Mutating a nanobody against an actinomycete cupin domain protein

The target is a cupin type-2 domain-containing protein from Actinomycetes.

Target sequence: MSHFFTTPGAEDREFVLGQELRVKILTTGAETEGRHDLVDASQPAGSMTPLHLHTRYEERLWVLSGSVTVWAGSEEASLKSGDFATVPLHVPHAIKAGADGARLLNITSPAGFAELIARAATPARLADASTELDFERFLAVCTELGDVVLGPPGSTPADLDENGQLRTPPAPPAG

Starting nanobody, numbered sequentially along the chain: EVQLVESGGGLVQAGGSLRLSCVASGISISGLILAWYRQPPGNERDWVATIAGDETKYADSVKGRFTVSRDNAKNTLYLQMNSLEPEDTATYYCWDRFQDIWGQGTLVTVSS

The predicted pose of the binder on its target:
Amino acid sequence: MSHFFTTPGAEDREFVLGQELRVKILTTGAETEGRHDLVDASQPAGSMTPLHLHTRYEERLWVLSGSVTVWAGSEEASLKSGDFATVPLHVPHAIKAGADGARLLNITSPAGFAELIARAATPARLADASTELDFERFLAVCTELGDVVLGPPGSTPADLDENGQLRTPPAPPAG
Amino acid sequence: EVQLVESGGGLVQAGGSLRLSCVASGISISGLILAWYRQPPGNERDWVATIAGDETKYADSVKGRFTVSRDNAKNTLYLQMNSLEPEDTATYYCWDRFQDIWGQGTLVTVSS
Repeated sequence: MSHFFTTPGAEDREFVLGQELRVKILTTGAETEGRHDLVDASQPAGSMTPLHLHTRYEERLWVLSGSVTVWAGSEEASLKSGDFATVPLHVPHAIKAGADGARLLNITSPAGFAELIARAATPARLADASTELDFERFLAVCTELGDVVLGPPGSTPADLDENGQLRTPPAPPAG
Repeated sequence: EVQLVESGGGLVQAGGSLRLSCVASGISISGLILAWYRQPPGNERDWVATIAGDETKYADSVKGRFTVSRDNAKNTLYLQMNSLEPEDTATYYCWDRFQDIWGQGTLVTVSS
């Protein structure tokens, strides 16, 4: 008995957040005693996360395939396969997949994101083309984990005023 | 379908008060992050107030005069506006931050 390895079951660790993200949890916080978690995340072409920040865990992104644009604080970066970024605590950020989508290894330390997914996302075995995100549950779990949603997809940190509020959110639909 | 509908706007004299309502349908407002914005005639839309859980925040120009609140039983967001000034004249919109959903707006005119 000289080493240990695991191949997590895809069905019991695969989730969707609405139609915007498919996630496979590779390592849970429970398995690491809270030290970190690892998530394999797929963003469809052009999908964008909400503008948000984390108060309790740092996020690390390794692009496995495709590309993303990351806005973090005052920085903007285009990342392609093999590229890596760290988003520190309290930094507003958003991530948008390029025209071919993106697959990312998402690493958080301490653990947090895998718990958000497991509690707020839909198990992939129950999902279909009509699956929508349970916004109330998602926001409640975010609050419990110290994740703060600052704006909807399409917002970037440059859109925030001194109070952390969006300066000019999208105009109301024409009537 | 999720909708937000504002009401309660109108003409009021400076120093007066109004209460705006924003009724949600198709979703519970409990746990949402909701905000009021206003658009003065010929100007850009400005942030007024936000409510997230039990936490409220206000723009400096309205702090102490306006109060945002919600009634989960009525699925309604409120904006109580006191000590109104002519510069408060605007169309007021409620907004759901996460879903990016706006109401249609309600006009408030404060006359001197």

All structures and binding effects described here are computed predictions, and none is an experimental measurement.

The first variant is Asp100Glu, in the nanobody's CDR3 loop, where the aspartate rests against the target's Pro152 and Pro170. The predicted effect is strongly negative, and the starting design remains the current lead. The model cannot place this variant on the target with confidence, so there are no new contacts to interpret. Glutamate keeps the charge and adds just one methylene group, which suggests that the space beside these rigid prolines is sensitive to side-chain length.

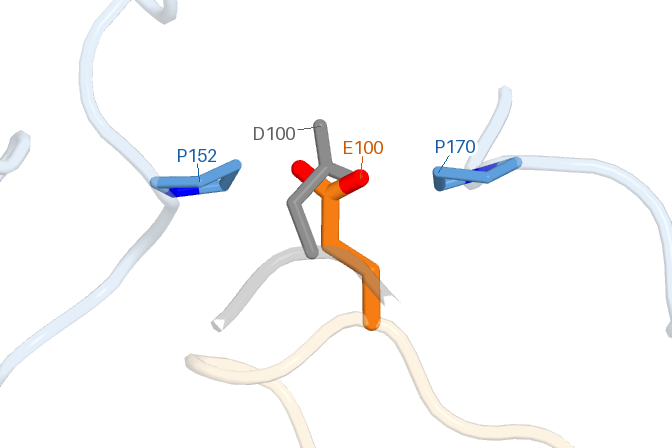
Asp100Glu near the target's Pro152 and Pro170, with the old side chain in gray, the new one in orange and target residues in blue. Throughout, dashed lines are the polar contacts of just the one model drawn; the text goes by what most predictions agree on, which may be fewer bonds.

Asp100Asn changes the same proline-flanked aspartate to an amide. This variant is predicted to bind more tightly and becomes the current lead. Asn100 stays against Pro152, leaves Pro170 and forms a hydrogen bond to the backbone of the target's Ala171. Elsewhere, binder Arg45 loses contact with Pro172, and binder Arg97 loses its hydrogen bond to the Leu150 backbone. Asparagine is about the size of aspartate, but it is neutral and can donate hydrogen bonds, which probably suits these largely nonpolar surroundings better.

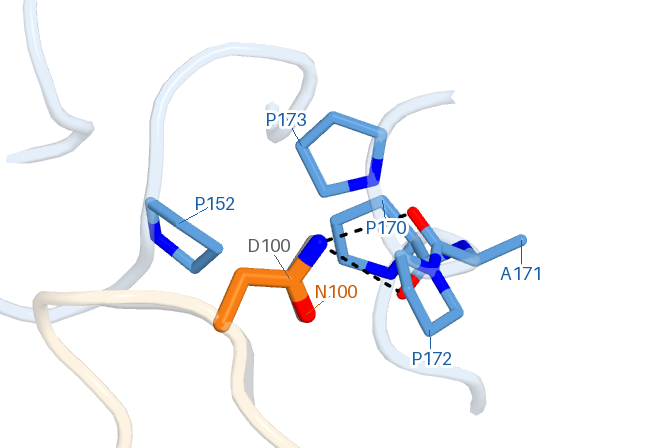
Asp100Asn with the target's Pro152, Pro170, Ala171, Pro172 and Pro173.

With Asn100 carried forward, Arg97Leu alters another CDR3 position. The arginine lies along the target's Leu150 and Gly151 and hydrogen-bonds to both the Val149 backbone and Gln165. Computed binding is essentially unchanged, and the current lead keeps its arginine. Leucine makes neither hydrogen bond, but it covers the target from Val149 through Pro152, while binder Ile33 settles against Val149. The added nonpolar contact plausibly makes up for the lost polar interactions.

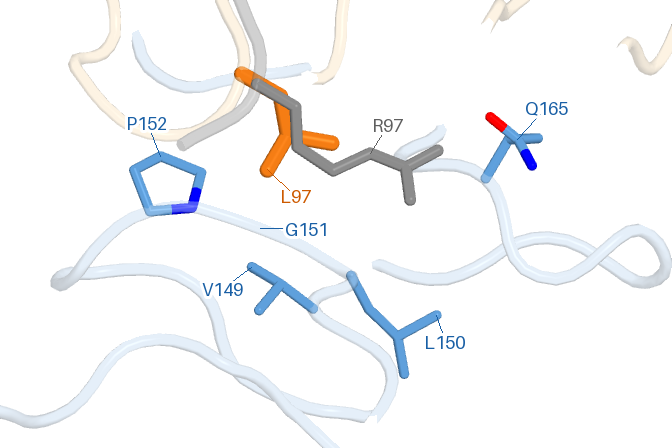
Arg97Leu with the target's Val149 through Pro152 and Gln165.

Gln99Arg replaces a CDR3 glutamine that leans on Phe135, in a helix of the target. The variant ranks level with the current lead and is set aside. Arginine leans on the same ring, and binder Asn100 picks up a contact with Pro170. Both glutamine and arginine have a flexible hydrocarbon stem, which may be what Phe135 uses, since the new charge brings no evident benefit.

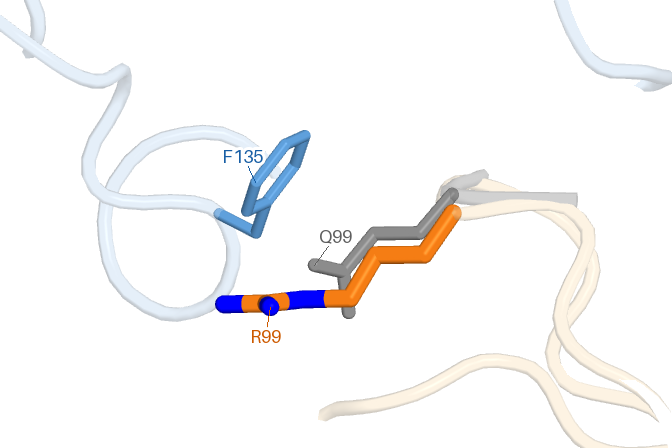
Gln99Arg beside the target's Phe135.

Asn100Arg returns to the residue that touches the target's Pro152 and hydrogen-bonds to the Ala171 backbone. Computed binding goes down sharply, so Asn100 stays. No reliable bound arrangement emerges for this variant. Glutamate and arginine carry opposite charges yet both fare badly here, whereas the shorter aspartate and asparagine are accommodated. Length is therefore the likeliest common problem.

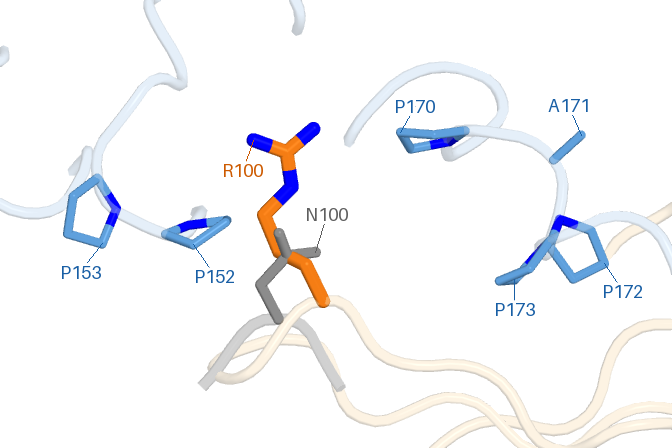
Asn100Arg among the target's Pro152, Pro153 and Pro170 through Pro173.

In CDR1, Leu32Arg changes a leucine that only grazes the target's Leu139. The calculation has no real preference between the two, and Leu32 is retained. Arginine reaches Phe135, and binder Asn100 again gains contact with Pro170. A swap this drastic with so little predicted consequence suggests a position at the rim, where a charged tip can remain in water.

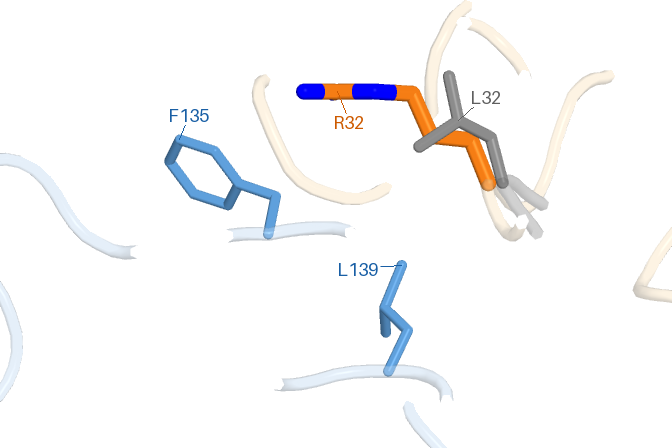
Leu32Arg with the target's Phe135 and Leu139.

Ser28Leu, also in CDR1, enlarges a serine that has only a glancing contact with the target's Glu136. The predicted effect is neutral, leaving the current lead in place. Leucine comes no closer to engaging Glu136 than serine does. A hydrophobic side chain usually helps when it has a nonpolar surface to cover, and this one apparently finds none.

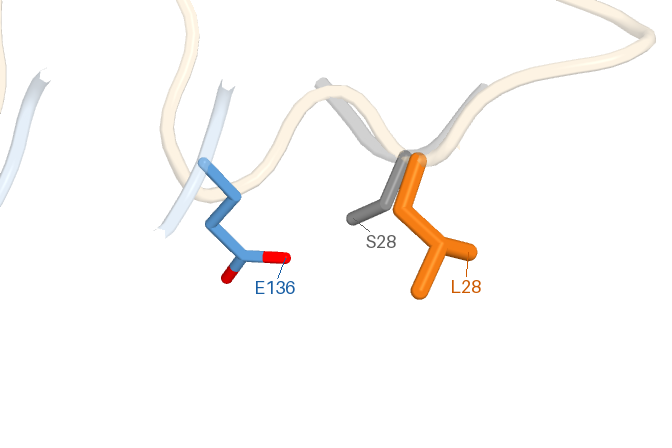
Ser28Leu near the target's Glu136.

Arg97Ile revisits the arginine that runs along the target's Leu150 and Gly151 and hydrogen-bonds to the Val149 backbone and Gln165. This variant ranks far lower and is dropped. Isoleucine touches only Gly151. New contacts elsewhere, from binder Ile33 to Val149, Arg45 to Pro172 and Trp95 to Pro170, do not compensate. The comparison with leucine is useful because the two are isomers. Isoleucine branches right next to the backbone, and that shape probably keeps it from spreading along the target strand, so it gives up the hydrogen bonds without supplying leucine's coverage.

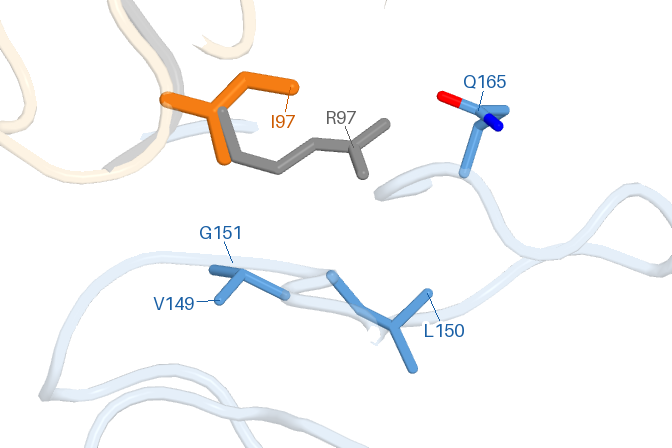
Arg97Ile with the target's Val149, Leu150, Gly151 and Gln165.

Phe98Glu changes a CDR3 residue whose ring sits among the target's Pro50, Leu133, Phe135, Phe138, Leu139 and Val149. It is heavily disfavored by the calculation, and the current lead is unchanged. The model finds no dependable way to seat the variant. The likely reason is that this pocket is hydrophobic: a carboxylate entering it would have to shed its water with no opposite charge to pair with.

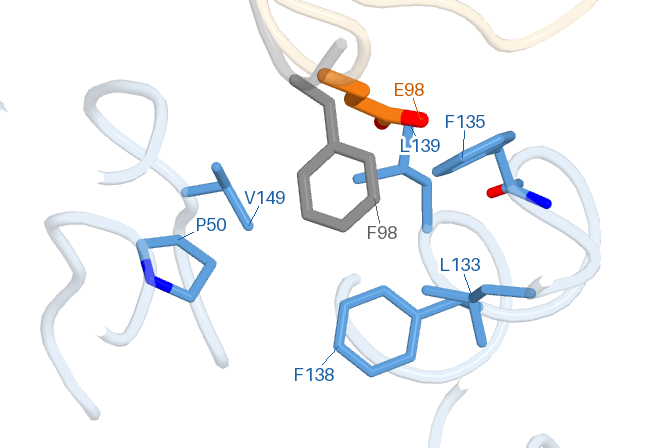
Phe98Glu laid onto the earlier design's pose, with the target's Pro50, Leu133, Phe135, Phe138, Leu139 and Val149.

Arg97Lys keeps the positive charge of the arginine that bridges the target's Val149 backbone and Gln165 while lying over Leu150 and Gly151. The variant is predicted to bind more weakly, so arginine remains. Lysine preserves the Leu150 and Gly151 contacts and the hydrogen bond to Gln165, but it loses the bond to Val149, although binder Ile33 now touches that residue. Its small amino group probably cannot span the partners that a broad guanidinium group can. Across this series, the side chains that do best, arginine and leucine, are those that engage Val149 themselves.

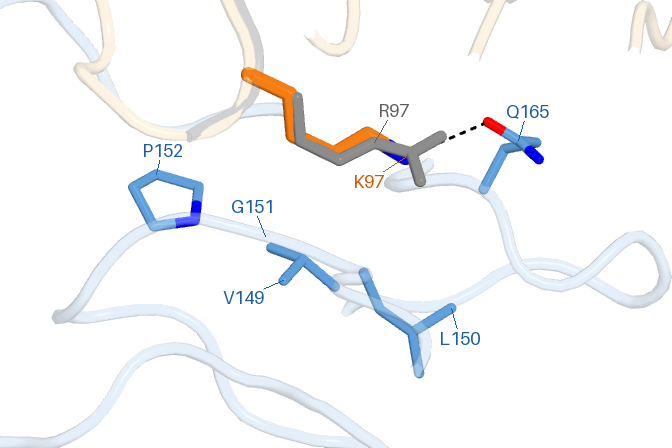
Arg97Lys with the target's Val149 through Pro152 and Gln165.

Ile33Val removes a carbon from a CDR1 side chain that just brushes the target's Val149. The predicted effect is negative, and Ile33 is kept. Valine makes no consistent contact with the target. So faint a lost contact does not fully explain the result, though the larger isoleucine may help fill the edge of the interface or support its neighbors.

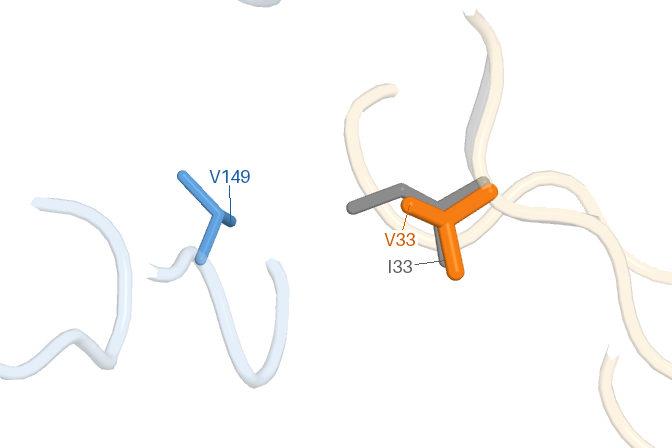
Ile33Val near the target's Val149.

Gly53Ile places a side chain in CDR2, where the glycine makes no lasting contact with the target. Computed binding goes up, and this variant, carrying Gly53Ile + Asp100Asn, becomes the current lead. Ile53 lies against Ala140 and Thr143 on the target helix, and binder Ile33 gains a contact with Leu139. The methyl groups of alanine and threonine offer a small nonpolar patch, and covering it probably extends the interface along the helix.

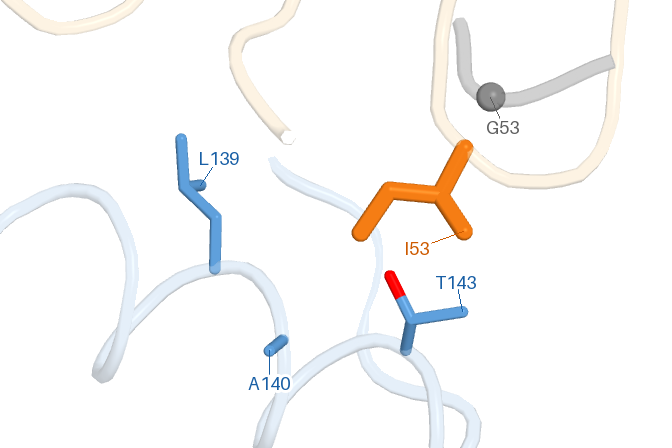
Gly53Ile with the target's Leu139, Ala140 and Thr143.

Gln99Asn shortens the CDR3 glutamine that rests on the target's Phe135. It ranks lower than the current lead and is not carried forward. Asparagine still touches Phe135, so the contacts alone do not account for the decline. One possibility, consistent with arginine being tolerated, is that a longer stem presents hydrocarbon to the ring while holding the polar end farther away.

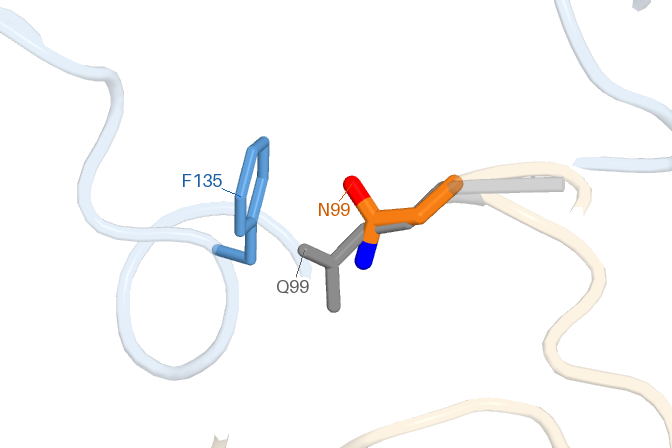
Gln99Asn beside the target's Phe135.

Ser28Thr adds a methyl group to the CDR1 serine at the fringe of the target's Glu136. Predicted binding holds steady, and the serine stays. Threonine has the same marginal contact. With serine, leucine and threonine all behaving alike, this position appears to contribute little to the interface.

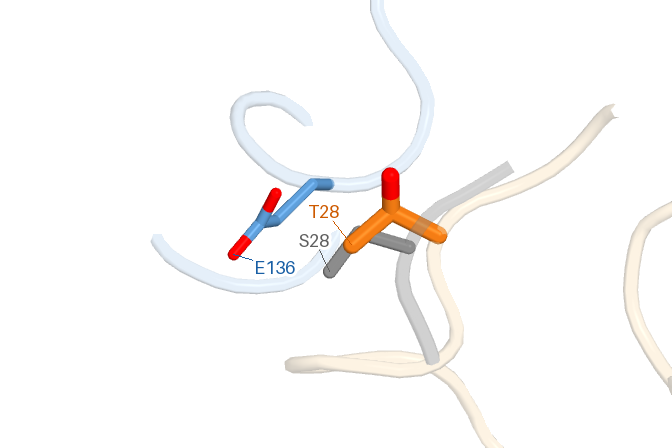
Ser28Thr near the target's Glu136.

Phe98Ile swaps an aliphatic side chain for the CDR3 ring, which in the current lead touches the target's Pro50, Leu133, Phe135, Phe138 and Leu139. The calculation favors this variant, and it becomes the current lead. Ile98 keeps Phe135, Phe138 and Leu139 but no longer reaches Pro50 or Leu133, while binder Leu32 comes to rest on Phe135. A more compact hydrophobic residue may let CDR1 and CDR3 fit together against the helix more comfortably, although the contacts do not establish this. Taken with the glutamate result, it suggests that the pocket needs nonpolar character but does not need an aromatic ring.

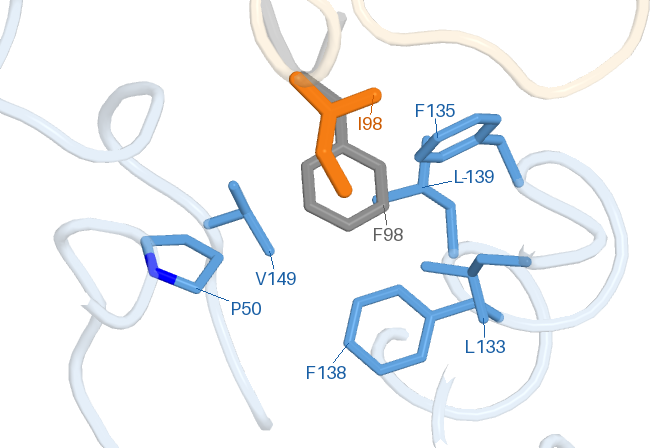
Phe98Ile with the target's Pro50, Leu133, Phe135, Phe138, Leu139 and Val149.

The best design overall carries Gly53Ile + Phe98Ile + Asp100Asn. It is predicted to bind much more tightly than the starting nanobody, and its interface is modelled with confidence.

Final sequence: EVQLVESGGGLVQAGGSLRLSCVASGISISGLILAWYRQPPGNERDWVATIAIDETKYADSVKGRFTVSRDNAKNTLYLQMNSLEPEDTATYYCWDRIQNIWGQGTLVTVSS

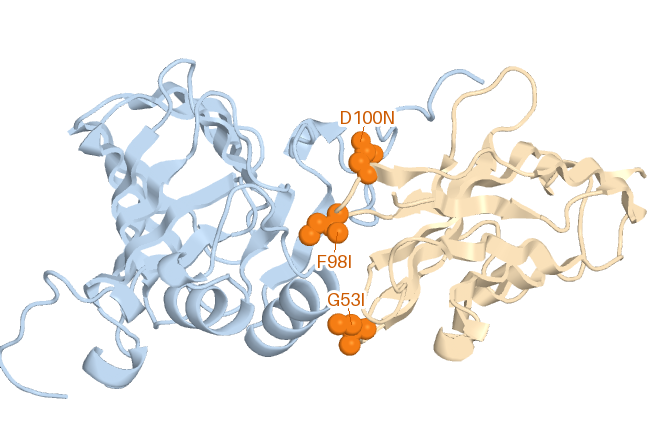
The whole final complex, with the target in pale blue, the binder in pale orange and the side chains that differ from the start as orange spheres.

On the target helix, the predictions favor hydrophobic coverage. Binder Ile98 meets Phe135, Phe138 and Leu139, Ile53 covers Ala140 and Thr143, and Ile33 touches Leu139. Binder position 99 does best with a longer side chain, glutamine or arginine, against Phe135. Along the target strand from Val149 to Gly151, position 97 is best served by arginine, with its hydrogen bonds to the Val149 backbone and Gln165, or by leucine, with its nonpolar coverage. At position 100, the preference is for a short, neutral asparagine. It sits against Pro152 and Pro170 in the final model without the earlier Ala171 hydrogen bond, so its size and neutrality may matter more than that bond.

The target's proline-rich loops also meet binder residues that are never varied here, so their importance is inferred from contacts alone. The aromatic Tyr37, Trp95 and Trp102 lie against Pro169, with Trp95 also reaching Pro152 and Leu166 and Trp102 reaching Pro172, while Trp47 and Thr50 hydrogen-bond to Gln165. Binder positions 28 and 32 tolerate the changes tried without a predicted gain. The predictions argue against long, charged side chains at binder position 100, a carboxylate at 98, isoleucine or lysine at 97, and shortening the side chains at 33 or 99.